# Substitutions in an antibody against a Eubacteriales head-tail connector protein

An arginine, set in a loop just beyond a tyrosine-bearing helix, marks this largely helical site on a head-tail connector protein from Eubacteriales. The binder is an antibody Fv, numbered sequentially along each chain. Every structure and every effect on binding described here is computed rather than measured.

Target sequence: MRISDVTPGTVAEYARLPEGSYTEMELRGIMAAARQYIEGYTGIKQYPENPEGPALDDYEDLTLAYLILCQDLYDNRSTQQDNAAVNRTLDTILGMHGRNLVCG

Starting design: VH: EVQLVESGGGLVQPGGSLRLSCAASGFNYIVEVDNWVRQAPGKGLEWVSYIINAIGSTYYADSVKGRFTISRDNAKNSLYLQMNSLRAEDTAVYYCARLPLYTKDGEKNFHWGQGTLVTVSS VL: DIQLTQSPSSLSASVGDRVTITCQASQDIGNYLNWYQQKPGKAPKLLIYDASTLQTGVPSRFSGSGSGTDFTFTISSLQPEDIATYYCQQFGLFRPSTFGGGTKVEIK

Predicted structure:
């Protein structure tokens, strides 16, 4: 499954959100924030200018990180907590794709 | 409380097929990895396969690649192992085990079933 | 595949003794190593994950250390209820997992 395959329904299903506990607009906002965070952290874009360059959809592990981050942002939308230290899977996946200079 | 119950074990001839099931109850996990782990009589633990439920990615031990298929039915909250071309060395107790990757309470425990015995014998 | 070599295969010690078990990986696995306890006829029980993090509810006499390829599991003061077989497992996502061969711990 690619990041582009993820819908608000996908996020709600994985987060096991009760019906009526969310709106599509809320989830789309969380999804956009999660995507922007991963793009900033990795330097990999969802829709890169060069179509032959790396894209978020090329990496299935980034889809898992994306879903975890969507859940985390949803759970913490009313109370901010340091979730980077708590979620090892997210940290590990992002670390494998951390920004690296091509020449380095 | 999450509970895992395996079923579908039994006696089968070499070259035969068997399908194991693992029924899960409890819904406090959001992202999980479901595993099959086996233990031959008097032997150690051997990892068999896992599936990352969120994205459907599957991984297999070399000893079972091409013969075994892990799958999940989300509607039934059930995990399966289809075992084809069975060999005597596949004789073992088969455990299902679930690892949550994200929980609201920070739980990291693998949850294990009780095991189901598969015997491959002429 | 990553091989885990666990040592010793068995040991006997007295109540109160310090027990040390080692696990060596065939390649660098970071700290993606778990330790399990298994008693006869029972499913394994996770004691330590991520090489050194104690699972909730596990007594503090159990500990783990190491990273990369060399890992150590310690029982600081062996108790009668600690008679079991102990396993290491490497479990990093997006690759096959493996278990060590196990260490049977008995009381003298």
């Amino acid at each position: 499954m690619r990041i582009s395959d993820v819908t608000p329904g996908t996020v709600a299903e994985y987060a096991r959100l009760p019906e009526g506990s969310y709106t599509e607009m809320e989830l789309r906002g969380i999804m956009a924030a999660a995507r922007q965070y991963i793009e900033g952290y990795t330097g990999i874009k969802q829709y890169p200018e060069n179509p032959e360059g790396p894209a978020l959809d090329d990496y299935e592990d980034l889809t898992l990180a994306y879903l975890i981050l969507c859940q985390d942002l949803y759970d913490n939308r009313s109370t901010q907590q340091d979730n980077a230290a708590v979620n090892r899977t997210l940290d590990t996946i992002l670390g494998m794709h951390g920004r690296n200079l091509v020449c380095g | 409380e999450v509970q895992l119950v395996e079923s579908g074990g039994g006696l089968v001839q070499p070259g035969g097929s068997l399908r194991l099931s693992c029924a899960a109850s409890g819904f406090n996990y959001i992202v999980e990895v479901d595993n099959w782990v086996r233990q031959a009589p008097g032997k150690g633990l051997e990892w068999v396969s896992y599936i990352i439920n969120a994205i459907g990615s599957t991984y297999y031990a070399d000893s079972v690649k091409g013969r075994f298929t892990i799958s999940r039915d989300n509607a039934k909250n059930s995990l399966y192992l289809q075992m084809n071309s069975l060999r005597a060395e596949d004789t073992a107790v088969y455990y299902c085990a679930r690892l949550p990757l994200y929980t609201k309470d920070g739980e990291k425990n693998f949850h294990w079933g009780q095991g189901t015995l598969v015997t491959v014998s002429s | 595949d990553i091989q885990l070599t666990q040592s010793p295969s068995s040991l006997s010690a007295s109540v109160g003794d310090r027990v040390t078990i080692t696990c060596q990986a065939s390649q660098d696995i970071g700290n993606y190593l778990n330790w399990y306890q298994q008693k006869p006829g029972k499913a394994p029980k996770l004691l330590i994950y991520d090489a050194s993090t104690l699972q909730t509810g596990v007594p503090s006499r159990f500990s783990g250390s190491g990273s990369g390829t060399d890992f150590t599991f310690t029982i600081s003061s062996l108790q009668p209820e600690d008679i079991a077989t102990y396993y290491c497992q490497q479990f990093g996502l997006f690759r096959p997992s493996t278990f060590g061969g196990g260490t049977k711990v008995e009381i003298k």

Each candidate is compared with the parent, the best design up to that point.

## Heavy-chain L101→I

What happens when L101→I moves a side-chain branch in CDR-H3? The candidate underperforms in silico. Leucine packs against the target's L64 and T89, and its backbone hydrogen-bonds to N87. Isoleucine branches nearer the backbone and may fit less easily, but it yields no reliable pose to inspect.

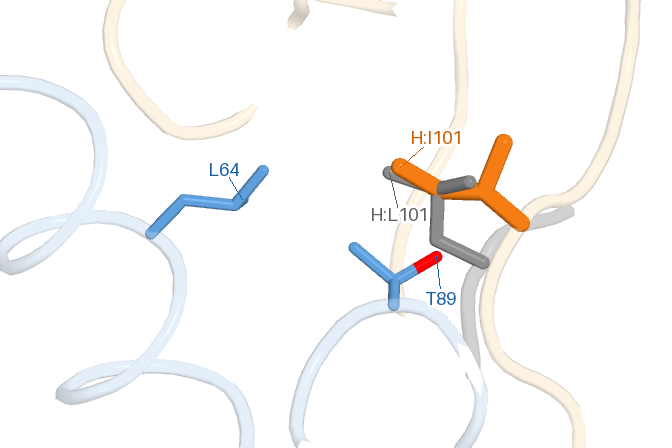
Heavy-chain L101→I near target L64 and T89, with the old side chain gray, the new one orange and target residues blue. The close-ups each come from a single predicted structure, whose polar contacts are dashed; a bond that most other predictions lack is treated as absent in the text.

## Light-chain F94→N

Can a small amide replace an aromatic ring in CDR-L3? With F94→N, predicted binding is weaker. Phenylalanine lies against the target's E60, D61 and L64, while the asparagine candidate cannot be placed with confidence. Despite the acidic neighbors, this spot seems to want a broad nonpolar surface.

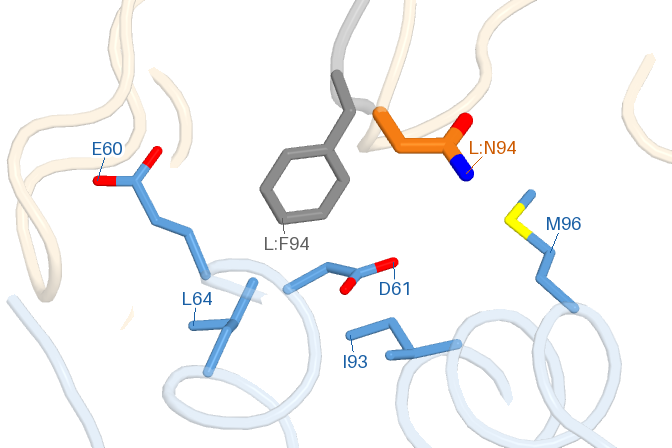
Light-chain F94→N beside target E60, D61, L64, I93 and M96.

## Heavy-chain I55→A

Is a methyl group enough at this CDR-H2 position? I55→A underperforms in silico. Isoleucine rests on the target's E60, T63 and L64, along one helix. Alanine probably covers too little of that surface, although its pose is uncertain.

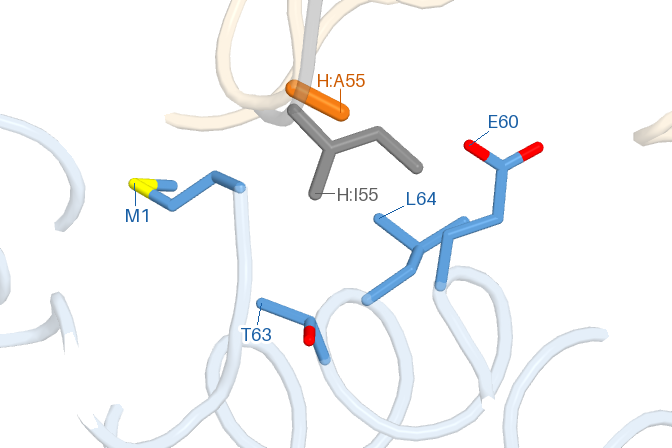
Heavy-chain I55→A laid onto the parent's pose, with target M1, E60, T63 and L64.

## Heavy-chain I55→T

What about I55→T, which keeps the branch and adds a hydroxyl? Predicted binding is weaker here too, and no dependable pose emerges. Threonine and alanine both offer less hydrocarbon than isoleucine, suggesting that nonpolar bulk is what suits the target's E60, T63 and L64. The starting design remains the parent.

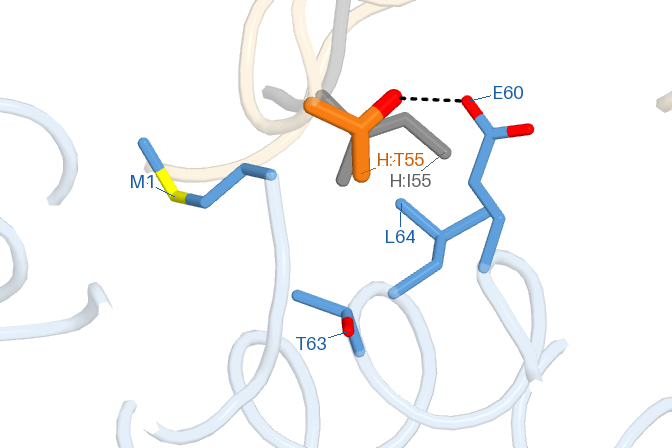
Heavy-chain I55→T beside target M1, E60, T63 and L64.

## Heavy-chain E32→L

How does E32→L, which removes a charge from CDR-H1, fare? It underperforms the parent in silico. Glutamate forms a salt bridge with the target's loop arginine, R16. Leucine cannot pair with that charge, a likely reason for the result, though the modelled arrangement is unreliable.

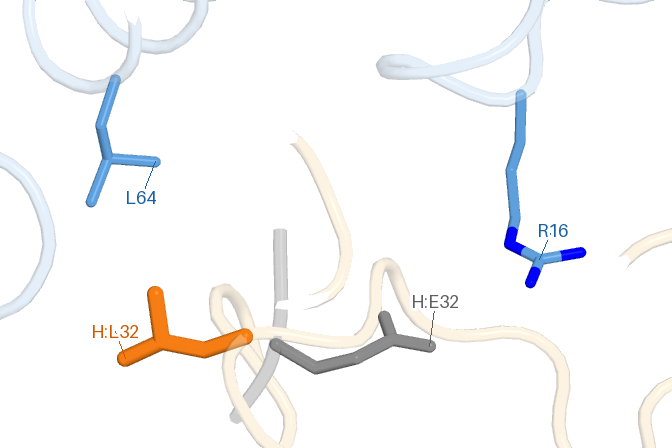
Heavy-chain E32→L with target R16 and L64.

## Light-chain F94→I

Can an aliphatic side chain stand in for the CDR-L3 ring? F94→I gives weaker predicted binding and no trustworthy pose. Since asparagine also falls short, phenylalanine's size or flat face probably matters against the target's E60, D61 and L64, beyond hydrophobicity alone.

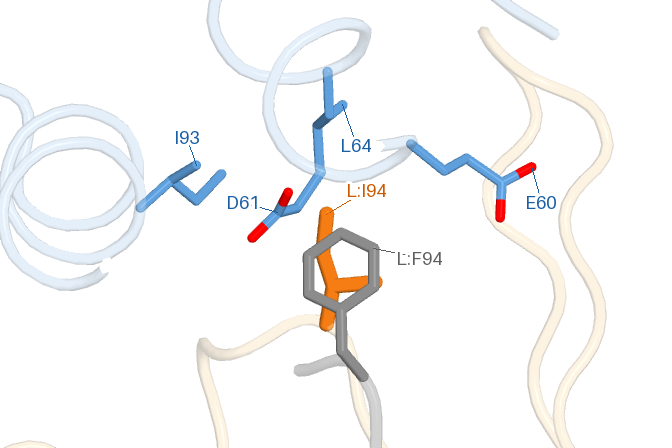
Light-chain F94→I beside target E60, D61, L64 and I93.

## Heavy-chain P100→E

What does P100→E do in CDR-H3? The candidate outperforms the parent by a wide margin in silico and takes its place. Neither proline nor glutamate keeps steady contact with the target, yet the pose shifts.

Heavy-chain Y29 gives up its backbone hydrogen bond to the target's R16, and instead packs against Q71 and D75 and hydrogen-bonds to D75. Heavy-chain I30 leaves the target's A15 and Q71. Proline restricts the backbone, so replacing it may let CDR-H3 adopt a shape that seats the antibody differently. Whether the new charge also helps is unclear.

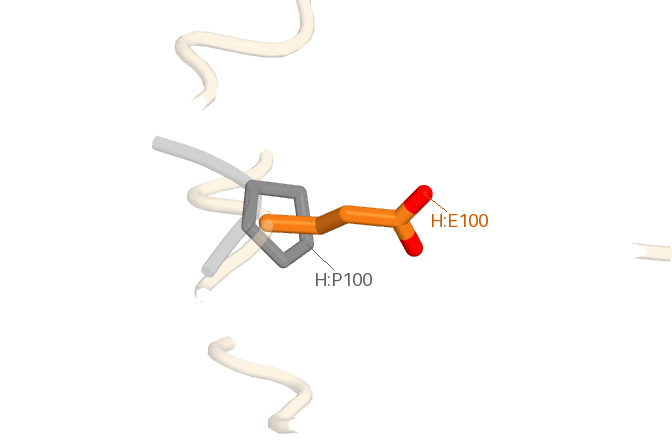
Heavy-chain P100→E, with the old binder laid onto the new pose and no target residue close enough to draw.

## Heavy-chain K104→F

Does the new parent accept an aromatic ring in CDR-H3? With K104→F, predicted binding is much weaker. Lysine, which forms a salt bridge with the target's D75 in the starting design, now makes a backbone-to-backbone hydrogen bond with R88. Phenylalanine could in principle keep that bond, but its pose is unresolved. Perhaps the ring disturbs the loop, or the positive charge is missed.

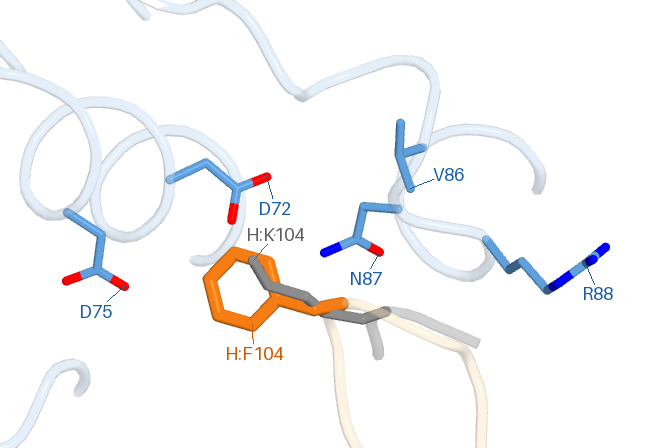
Heavy-chain K104→F near target D72, D75, V86, N87 and R88.

## Heavy-chain A54→G

How much can one methyl group in CDR-H2 matter? A54→G underperforms badly in silico. Alanine packs against the target's Y14, and the glycine candidate has no convincing pose. Glycine both removes the methyl and loosens the backbone, and either could be responsible.

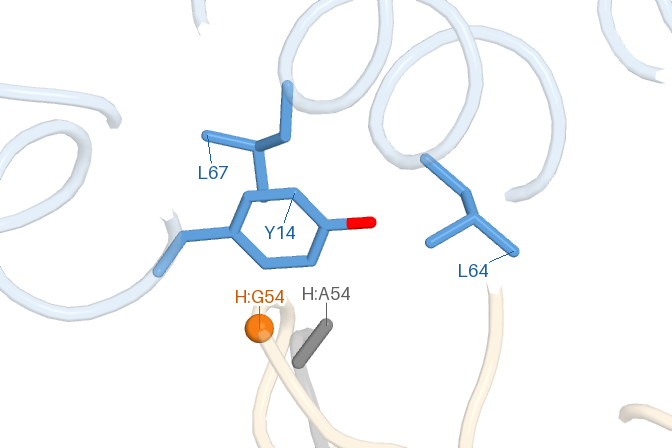
Heavy-chain A54→G beside target Y14, L64 and L67.

## Heavy-chain Y102→D

What follows when Y102→D trades a large CDR-H3 ring for a short acid? Predicted binding is stronger, and this candidate, carrying P100→E as well, becomes the parent. In the starting design tyrosine engages the target's Q71, D72 and D75, but in the shifted pose it only grazes T89, as does aspartate. These contacts do not explain the gain, which may arise within the loop itself.

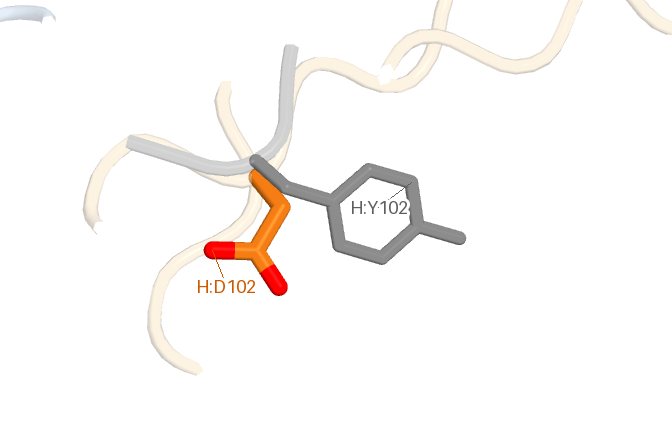
Heavy-chain Y102→D, with no target residue near enough to draw.

## Light-chain F91→G

Can CDR-L3 do without this side chain? F91→G makes predicted binding far weaker. Phenylalanine has no steady contact with the target, and the glycine candidate cannot be positioned reliably. The ring may support the antibody's own loops, in which case deleting it would leave a cavity.

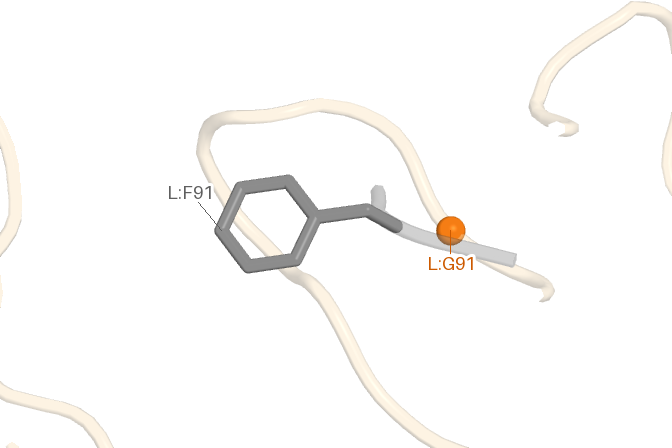
Light-chain F91→G laid onto the parent's pose, with no target residue close enough to draw.

## Light-chain G30→S

What does adding a small polar side chain to CDR-L1 do? G30→S underperforms in silico. Neither residue touches the target consistently, so the effect appears indirect. Heavy-chain F27 gains packing against the target's R16, but the hydrogen bond from heavy-chain Y59 to target E60 disappears, along with the backbone bond from heavy-chain D105 to target R88. Those losses may outweigh the gain.

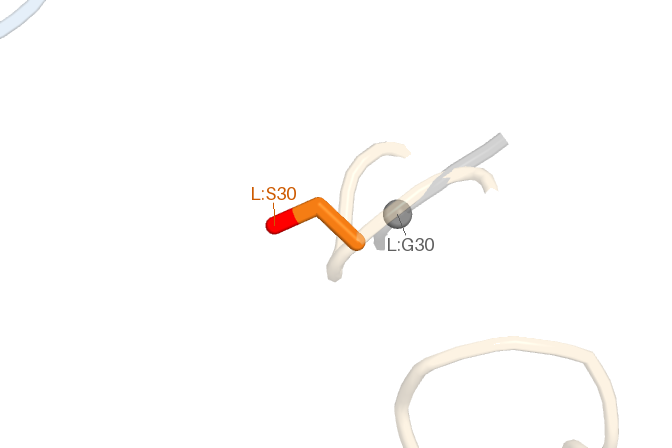
Light-chain G30→S, with no target residue within drawing range.

## Heavy-chain A54→G, with D102 present

Does A54→G behave differently now that the parent carries Y102→D? Predicted binding is again much weaker. Alanine still packs against the target's Y14, and glycine again leaves the pose in doubt. The preference for alanine over glycine holds in both backgrounds.

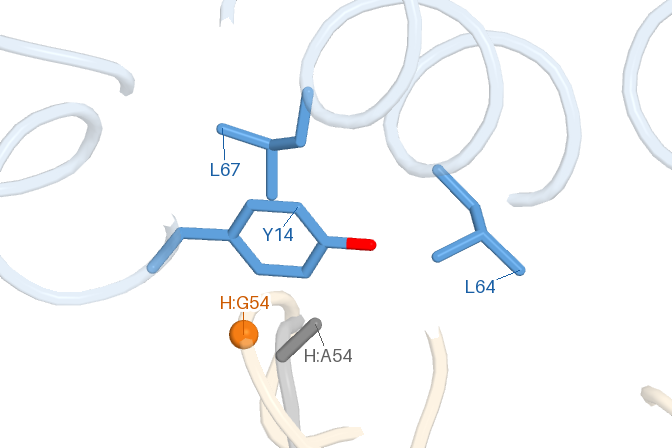
Heavy-chain A54→G in the D102 background, beside target Y14, L64 and L67.

## Heavy-chain T103→Q

How does a longer polar side chain fare in CDR-H3? T103→Q greatly underperforms in silico. Threonine packs against the target's I68 and T89, hydrogen-bonds to N87, and pairs backbone to backbone with R88 and T89.

Glutamine keeps the backbone pairing and the I68 contact, and reaches the target's Y14 and Q71 with new hydrogen bonds. However, its packing moves from T89 to N87, and its bond to N87 now involves backbone. Elsewhere, heavy-chain N28 gains a backbone bond to target R16, while heavy-chain V31 loses its packing on Y14. The compact threonine probably fits better, and new hydrogen bonds need not repay disturbed packing.

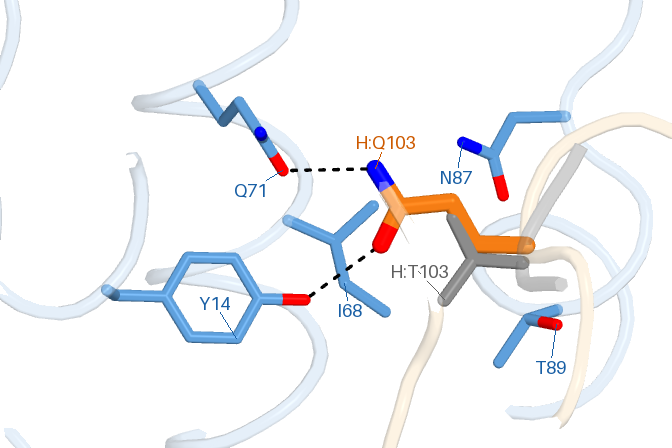
Heavy-chain T103→Q among target Y14, I68, Q71, N87 and T89.

## Light-chain L93→M

Does a more flexible hydrophobic residue suit CDR-L3? L93→M gives weaker predicted binding. Leucine and methionine each just brush the target's L64, so the contacts offer no explanation.

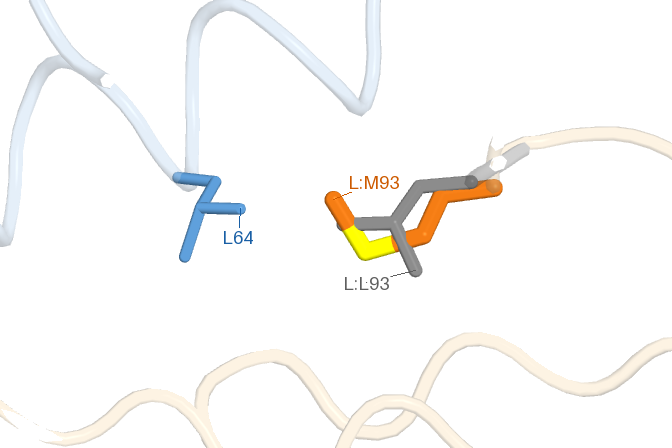
Light-chain L93→M near target L64.

## Heavy-chain L101→I, with E100 and D102 present

What does L101→I do with both neighbors changed? It underperforms in silico once more. Either side chain now makes only glancing contact with the target's T89. Heavy-chain N28 gains packing on target R16, while heavy-chain V31 loses it on Y14. As leucine is favored in both backgrounds, branching near the backbone may suit this loop poorly.

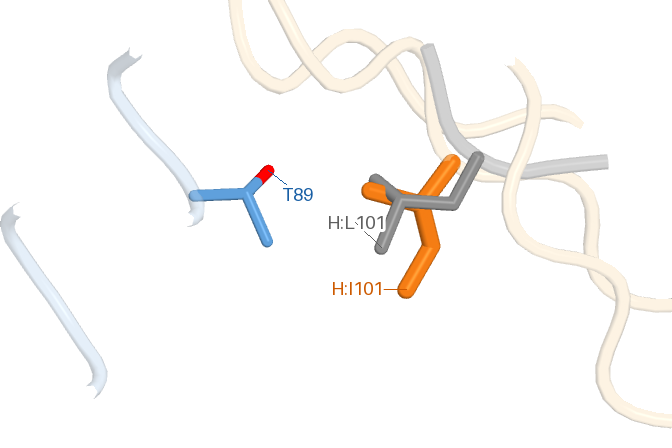
Heavy-chain L101→I in the E100/D102 background, near target T89.

## What the target wants

The best design is heavy-chain P100→E/Y102→D. It far outperforms the starting design in silico, and its interface is predicted with moderate confidence.

Final design: VH: EVQLVESGGGLVQPGGSLRLSCAASGFNYIVEVDNWVRQAPGKGLEWVSYIINAIGSTYYADSVKGRFTISRDNAKNSLYLQMNSLRAEDTAVYYCARLELDTKDGEKNFHWGQGTLVTVSS VL: DIQLTQSPSSLSASVGDRVTITCQASQDIGNYLNWYQQKPGKAPKLLIYDASTLQTGVPSRFSGSGSGTDFTFTISSLQPEDIATYYCQQFGLFRPSTFGGGTKVEIK

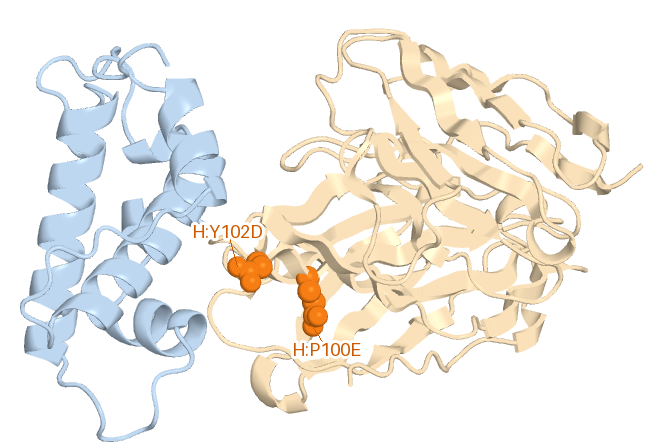
The final complex, with the target pale blue, the binder pale orange and the side chains that differ from the start as orange spheres.

The predictions favor nonpolar cover around the target's L64, with a bulky aliphatic residue at heavy-chain 55 and an aromatic ring at light-chain 94. Target Y14 is met by the small hydrocarbon side chains of heavy-chain A54 and V31. Polar partners complete the site: heavy-chain E32 pairs with target R16, while heavy-chain S57 and Y59 hydrogen-bond to E60, and heavy-chain Y29 to D75, though these hydroxyl-bearing residues are not themselves varied.

Heavy-chain T103, K104 and D105 hold the target's N87 to T89 stretch largely through backbone hydrogen bonds. In that CDR-H3 loop, the predictions favor glutamate over proline at 100, leucine at 101, aspartate over tyrosine at 102, compact threonine at 103 and lysine at 104. They argue against shrinking the nonpolar contacts, removing the acid opposite R16, or putting glycine at heavy-chain 54 or light-chain 91. They also favor keeping light-chain G30 and L93, since even residues with little or no target contact can change predicted binding.